# Antibody Fv design against a Marseillevirus protein

The target is the bacteriophage T5 Orf172 DNA-binding domain-containing protein from Marseillevirus.

Target sequence: MGHVYLVSKPCFAENVVKVGKTESLVCRMRSYGKGATWYRICFTKDCHAKEKEIIKAFSKNFSLVEGNEYFSVSSVEEAIRIFDSTVTCTFTQEEDAPLF

Starting Fv, numbered sequentially along each chain: VH: DVKLQESGGGLVQPGGSLKLSCAASGFTFSSYSMSWVRQTPEKRLEWVAYITSSGSYTYYPDTVKGRFTISRDNAKNTLYLQMNSLKEDTAMYYCARFKRYPSGGSAMDVWGAGTTVTVSS VL: DIQMTQSPSSLSASLGGKVTITCKASQDIRFKLAWYQHKPGKGPRLLIHYALLLQPGIPSRFSGSGSGRDYSFSISNLEPEDIATYYCLQTYSKPTFGGGTKLEIK

The two are predicted to dock like this:
Amino acid sequence: MGHVYLVSKPCFAENVVKVGKTESLVCRMRSYGKGATWYRICFTKDCHAKEKEIIKAFSKNFSLVEGNEYFSVSSVEEAIRIFDSTVTCTFTQEEDAPLF
Amino acid sequence: DVKLQESGGGLVQPGGSLKLSCAASGFTFSSYSMSWVRQTPEKRLEWVAYITSSGSYTYYPDTVKGRFTISRDNAKNTLYLQMNSLKEDTAMYYCARFKRYPSGGSAMDVWGAGTTVTVSS
Amino acid sequence: DIQMTQSPSSLSASLGGKVTITCKASQDIRFKLAWYQHKPGKGPRLLIHYALLLQPGIPSRFSGSGSGRDYSFSISNLEPEDIATYYCLQTYSKPTFGGGTKLEIK
């Protein structure tokens, strides 16, 4: 159980974004600091597997800049589109479940 | 594109009844939970009803529970609010689509322009 | 029910400036907070969901932050069209709104 996310910081070069995962969003937000821009956050049952799917999709479309998780993207809007197409395949609007 | 349009507002006496309608277009209405929200004369926003996509579950705050009934007709893409025993219910009433997000969060992402209900003798 | 305490209730700022509005929940709502802009004669407009995430078409000069019970919303580089009332909404439980913040620009 955790989240996958798409984020940038002021210290990144222009159009450089990071794909990441966390099991504690509060702790991860603290590590990035107040200057971070969070473009997407997606809840997932297996954030390790989902992050790998996103990184694979980003590698097909963008250049790695550093490590395995930082990408130089053609635009942030395109990175968001690729991210969304990867994470929404199991999401449903549903539901006839109780609100609470 | 995506649009919600409320109707049925008007002037009504205390103890009276009124039924609001909300016509939906531009999206698959039957896939979304829906809500009614009102803005009071004091400019506070108050959620007043929620209904699941098939209509199986409904929820209300205590202020209107037992007096208001939310319903929907998915074949007609229409949401309803039956309001009975009207009292301190003067407000602008909005119909809103309730969207779930991959984050695990939710929000009312599409709203109508509202219809006015005035309860006055 | 979860109470949302929004402050300030009103504020005035100059064009090109920055403002910050806060909402405090009566309990942890785990990022399940949205920010709305409301102008007379229109329905509320969703700006931010999940405390942090901008809706499509919303300029990046709008931002949200916070966690737990304490959340903030900021508008930088204020423009005339930002004159509106702003509300937070929690959706962790039965939806409840903050009291609103009326923004005026000088």

All structures and binding effects here are computational predictions, not measurements.

Step 1. VH Tyr50→Val/Tyr57→Leu/Arg100→Glu comes out behind the starting design, the first reference, in the prediction. In CDR-H2, Val50 still meets target Leu99, but Leu57 only grazes the Asp96–Pro98 stretch that tyrosine covered. In CDR-H3, Glu100 loses arginine's packing against target Phe91 and Glu95 and its hydrogen bonds to Thr92 and Gln93, and the pose shifts. An acid plausibly suits this acidic tail poorly, though the three effects cannot be separated.

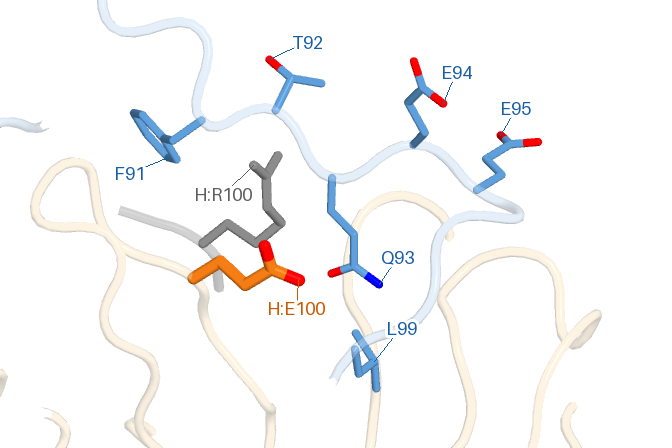
VH Arg100→Glu beside target Phe91–Glu95 and Leu99, with the old side chain gray, the new one orange and target residues blue. Each close-up shows one of several predicted models, with close polar atoms joined by dashes; only those that persist from model to model count as bonds in the text.

Step 2. VH Ser31→Asp with VL Leu53→Tyr/Leu54→Ala is strongly disfavored by the calculation, which finds no reliable complex. In the reference, CDR-L2 Leu53 rests against target strand residues Trp38, Arg40 and Ile41, while VL Leu54 has no lasting contact. Tyrosine may crowd that strand, and CDR-H1 Asp31 may repel nearby target Glu94.

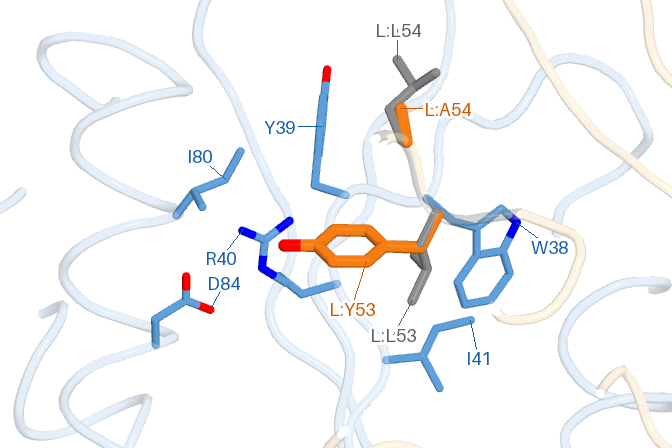
VL Leu53→Tyr/Leu54→Ala overlaid on the reference pose, near target Trp38–Ile41, Ile80 and Asp84.

Step 3. VH Ser54→Gly leaves computed binding essentially unchanged. This CDR-H2 position loses its side-chain hydrogen bond to target Asp96 but keeps the backbone one. The backbones of VH Gly55 and Ser56 now also bond to Asp96, which may compensate. The reference stays.

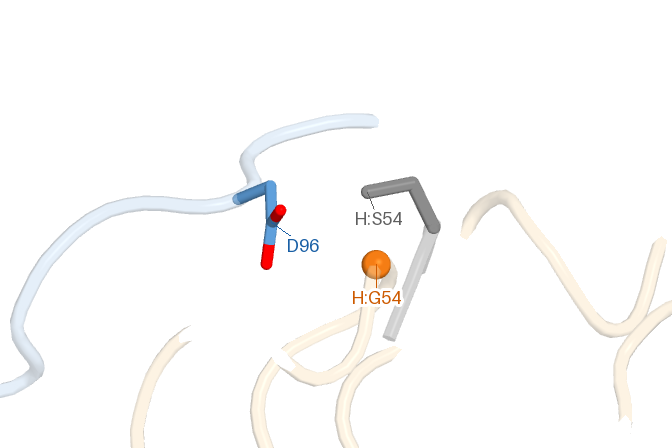
VH Ser54→Gly beside target Asp96.

Step 4. With VH Ser56→Thr/Tyr101→Trp/Ser103→Thr, computed binding goes down sharply and the Fv has no dependable placement. Originally, CDR-H2 Ser56 skims target Asp96, while in CDR-H3 Tyr101 skims Phe91 and the Ser103 backbone bonds to His3. All three replacements add bulk, possibly more than the loops can accommodate.

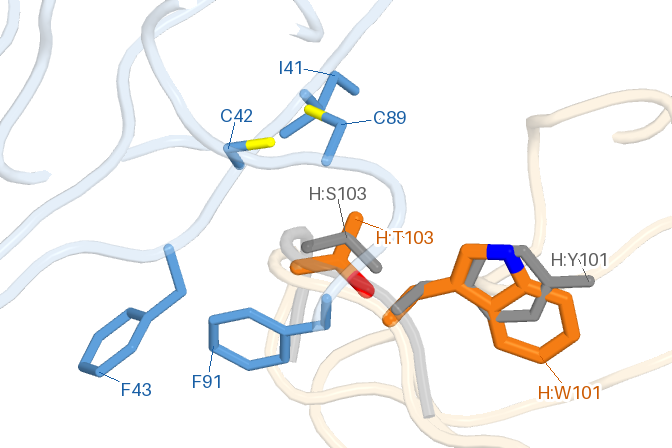
VH Tyr101→Trp/Ser103→Thr near target Ile41–Phe43, Cys89 and Phe91.

Step 5. VH Tyr32→Phe/Gly104→Lys with VL Leu52→Tyr is predicted to destabilize the complex severely, leaving its geometry uncertain. CDR-H1 Tyr32 had leaned on target Gln93, CDR-H3 Gly104 had brushed Phe43, and CDR-L2 Leu52 had nestled against Met29 and Trp38. Lost glycine flexibility or an oversized ring at VL 52 could be responsible.

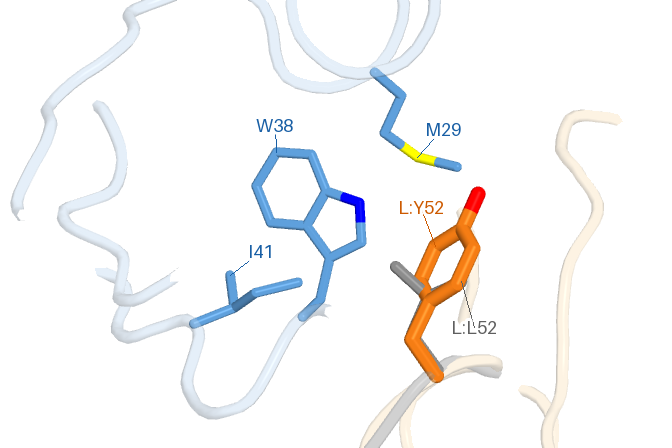
VL Leu52→Tyr overlaid on the reference pose, near target Met29, Trp38 and Ile41.

Step 6. VH Ser33→Arg comes out level with the reference in the prediction. The CDR-H1 serine has no persistent target contact, whereas arginine reaches target Glu94 and forms a salt bridge. The cost of immobilizing and desolvating these charges may cancel the gain. The change is not kept.

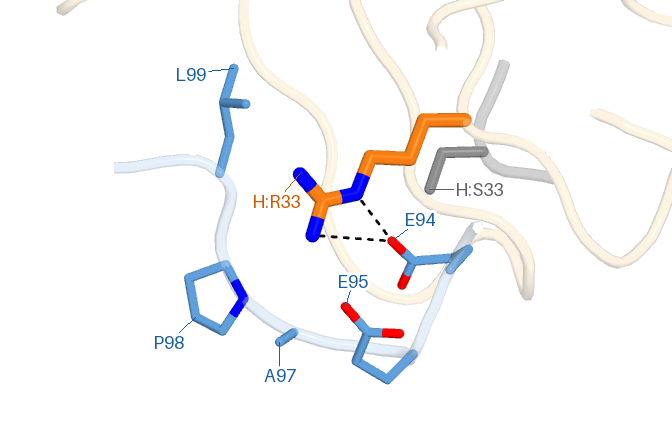
VH Ser33→Arg near target Glu94, Glu95 and Ala97–Leu99.

Step 7. VH Pro102→His is predicted to diminish binding greatly, and no trustworthy pose emerges. The CDR-H3 proline sits against target Cys42 and Phe91 and makes a backbone-to-backbone hydrogen bond with Phe43. Its compact ring probably both fits this nonpolar spot and holds the loop in shape, which a larger, polar histidine would not.

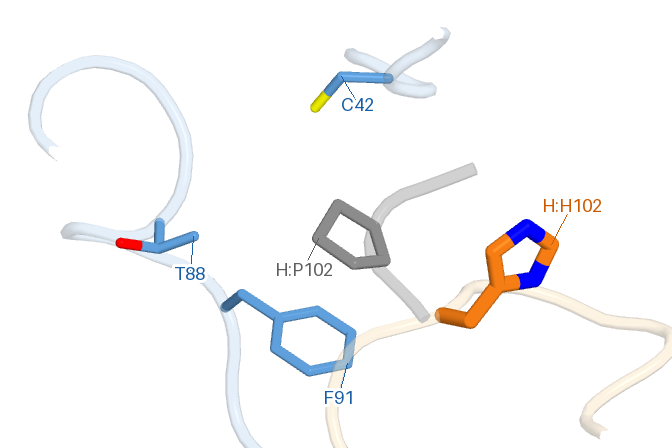
VH Pro102→His overlaid on the reference pose, near target Cys42, Thr88 and Phe91.

Step 8. VH Ser31→Thr/Tyr101→Ala with VL Phe31→Tyr falls far behind in the prediction, without a settled binding mode. The two VH positions had only marginal contacts, while CDR-L1 Phe31 had covered Leu25, Val26 and Met29 on a target helix. A hydroxyl may be unwelcome on that hydrophobic patch, and removing the Tyr101 ring may loosen CDR-H3.

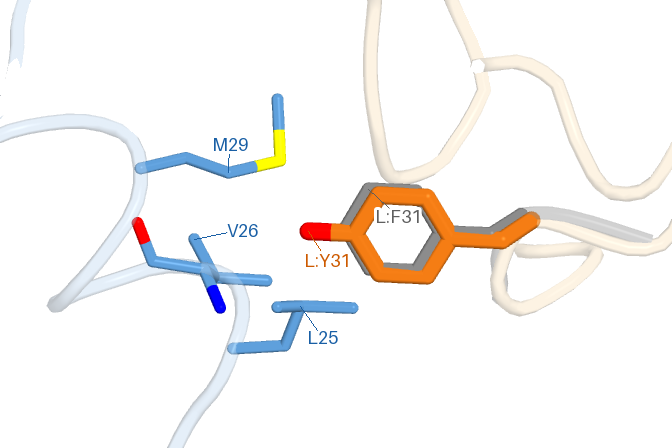
VL Phe31→Tyr overlaid on the reference pose, near target Leu25, Val26 and Met29.

Step 9. Computed binding goes down for VH Tyr57→Ser with VL Phe31→Tyr/Lys94→Leu. Ser57 gives up target Asp96–Pro98, Tyr31 keeps Val26 and Met29 but loses Leu25, and CDR-L3 Leu94 still meets Phe100. VL Tyr50 also loses its hydrogen bond to target His3. Because a pose survives here, Tyr31 alone probably does not explain step 8.

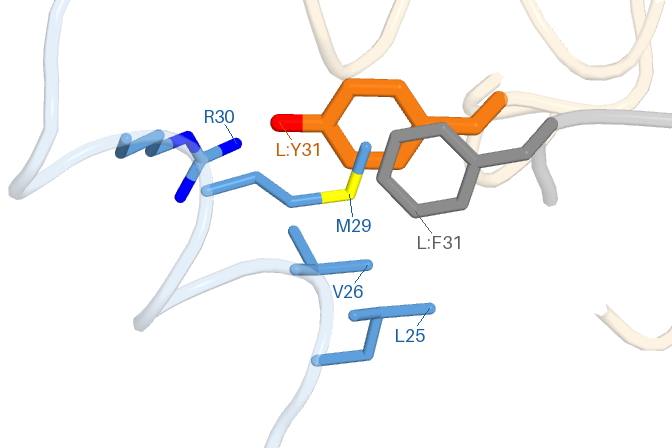
VL Phe31→Tyr beside target Leu25, Val26, Met29 and Arg30.

Step 10. The calculation heavily disfavors VL Leu53→Phe/Ser93→Tyr/Pro95→Leu and cannot place the Fv with confidence. In CDR-L3, Ser93 and Pro95 had lightly touched target Phe100 and Leu99, respectively, and replacing them may reshape the loop. As in step 2, an aromatic ring at VL 53 may crowd the Trp38–Ile41 strand, though neither step isolates it.

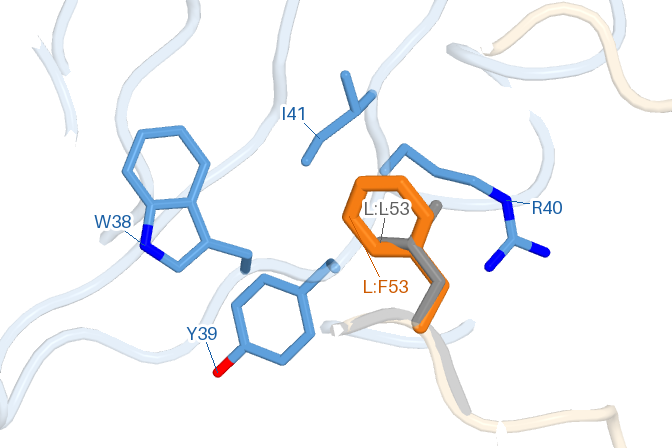
VL Leu53→Phe overlaid on the reference pose, near target Trp38–Ile41.

Step 11. VH Tyr101→Val is predicted to destabilize the complex drastically, and no credible pose remains. The tyrosine's slight contact with target Phe91 does not explain so large a loss. It may instead support the shape of CDR-H3, which would also fit the tryptophan and alanine results in steps 4 and 8.

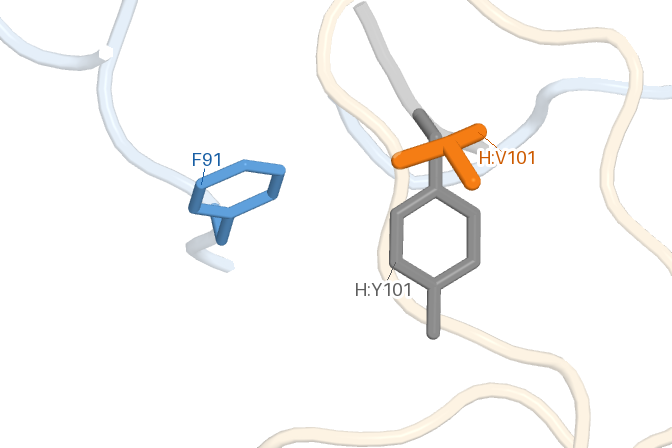
VH Tyr101→Val near target Phe91.

Step 12. For VH Tyr50→Asp/Ser54→His/Pro102→Val, computed binding drops steeply and the docking becomes unreliable. Aspartate puts a charge where tyrosine met target Leu99, and histidine replaces a small hydrogen-bond partner of Asp96. Valine is nonpolar enough for target Cys42 and Phe91 but lacks proline's backbone constraint. That fits step 7, although any of the three could contribute.

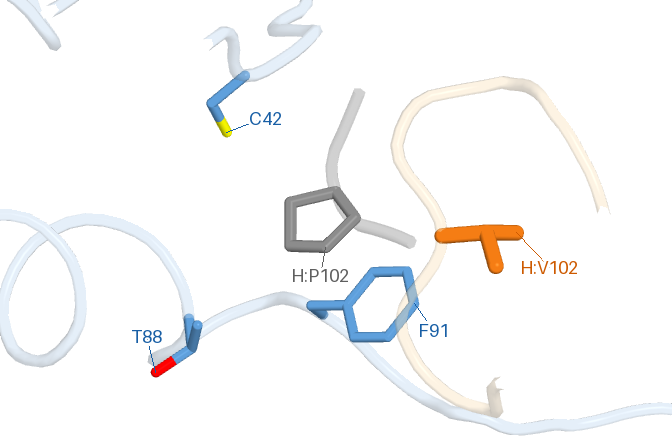
VH Pro102→Val overlaid on the reference pose, near target Cys42, Thr88 and Phe91.

Step 13. VH Ser31→Lys is predicted to boost binding and becomes the reference. The lysine itself only grazes target Gln93, and the gains lie elsewhere. VH framework Trp47 meets target Leu99, while VH Tyr50 lies against Pro98 and bonds to the Ala97 backbone. The added positive charge may help the acidic tail settle, but no direct salt bridge appears.

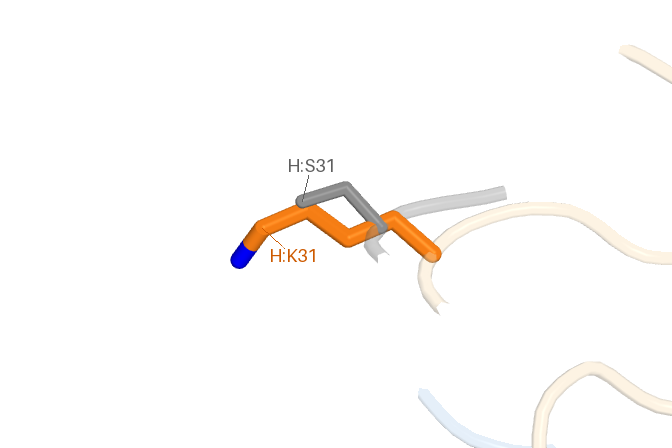
VH Ser31→Lys, with no target residue close enough to be drawn.

Step 14. VL Arg30→Glu comes out behind the new reference in the prediction. Neither side chain holds a steady target contact from this CDR-L1 position, and the only loss is between VH Pro102 and target Thr88. The contacts leave the result unexplained, though reversing the charge may have a longer-range cost.

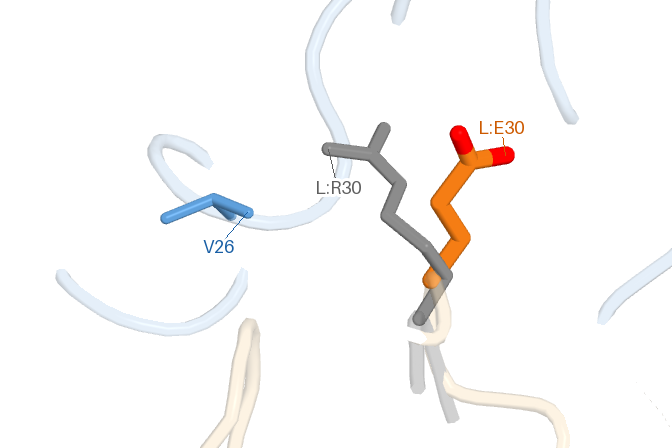
VL Arg30→Glu near target Val26.

Step 15. VH Tyr57→Ser, this time alone, is disfavored by the calculation. In this reference the tyrosine only brushes target Asp96, and serine loses even that. A new hydrogen bond from VH Ser56 to Asp96 does not make up the difference. Together with steps 1 and 9, this suggests that the ring helps support the target's tail.

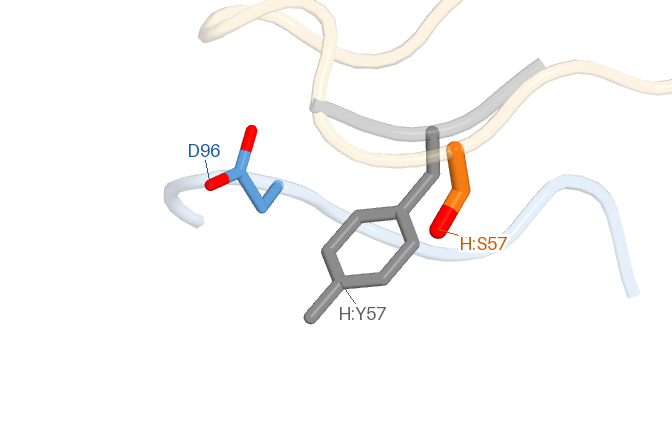
VH Tyr57→Ser near target Asp96.

Step 16. VL Leu52→Val/Tyr92→Phe/Lys94→Arg comes out ahead in the prediction and becomes the reference. Val52 retains target Met29 and Trp38, while CDR-L3 Phe92 still skims Phe100 and Arg94 still rests against it. Elsewhere, VH Tyr57 gains packing with target Asp96, VH Ser103 gains Ile41, and VH Pro102 trades Thr88 for Cys89, although VL Phe31 loses Leu25. These conservative changes may let the Fv seat better, but none can be credited individually.

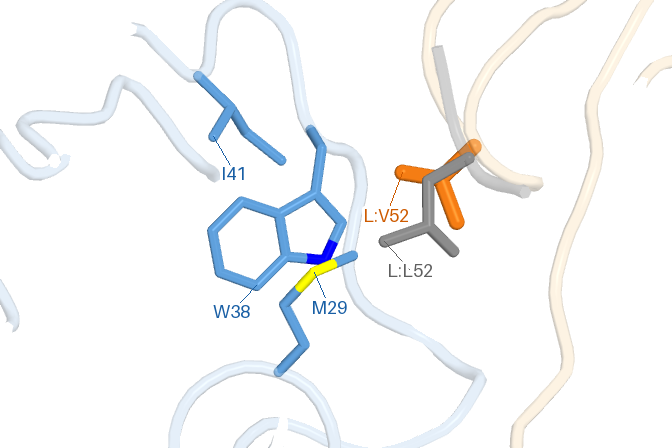
VL Leu52→Val beside target Met29, Trp38 and Ile41.

Step 17. VH Ser33→Arg/Thr52→Ser/Ser103→Thr is predicted to diminish binding, so the reference stands. Arg33 now only grazes the tail, without the salt bridge of step 6. In CDR-H2, position 52 and neighboring Ser53 both lose their hydrogen bonds to target Asp96. Thr103 keeps target Ile41, but the backbone bond to His3 passes to VH Pro102, which loses its pairing with Phe43. Disruption of these two polar anchors is the likely cost.

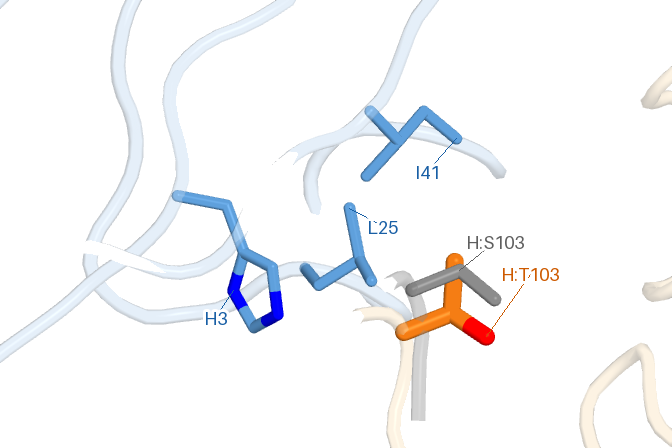
VH Ser103→Thr near target His3, Leu25 and Ile41.

The best design is that of step 16, carrying VH Ser31→Lys and VL Leu52→Val/Tyr92→Phe/Lys94→Arg. Its interface is confidently modelled, and it comes out far ahead of the start in the prediction.

Final sequence: VH: DVKLQESGGGLVQPGGSLKLSCAASGFTFSKYSMSWVRQTPEKRLEWVAYITSSGSYTYYPDTVKGRFTISRDNAKNTLYLQMNSLKEDTAMYYCARFKRYPSGGSAMDVWGAGTTVTVSS VL: DIQMTQSPSSLSASLGGKVTITCKASQDIRFKLAWYQHKPGKGPRLLIHYAVLLQPGIPSRFSGSGSGRDYSFSISNLEPEDIATYYCLQTFSRPTFGGGTKLEIK

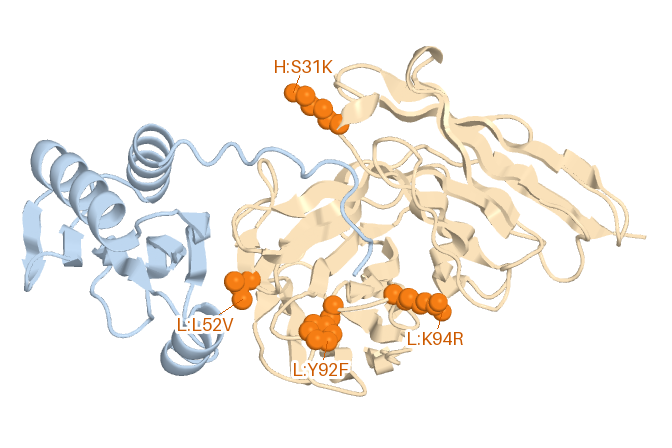
The final complex, with the target pale blue, the Fv pale orange and side chains that differ from the start as orange spheres.

The predictions favor a binder that engages three parts of this target. At the Ile41–Phe43 strand and nearby Phe91, they favor an intact CDR-H3, with Tyr101, the backbone-pairing Pro102 and a small Ser103. Along the tail, they favor small hydrogen-bonding residues at VH 52–54 around target Asp96, and aromatics at VH 50, 57 and 59 along Asp96–Leu99. Lysine at VH 31 is favored too, and VH Arg100 stays beside target Gln93. Over the helix and Trp38, the preferred design has VL Phe31 and Tyr50, with modest aliphatic side chains at VL 52 and 53.

The clearest changes to avoid, each disfavored on its own, are VH Tyr101→Val, Pro102→His and Tyr57→Ser, and VL Arg30→Glu. Aromatics at VL 52 or 53 and acids near the tail also look unfavorable, though only in combined changes. In these predictions a new salt bridge need not help, and a residue with little target contact can still matter greatly.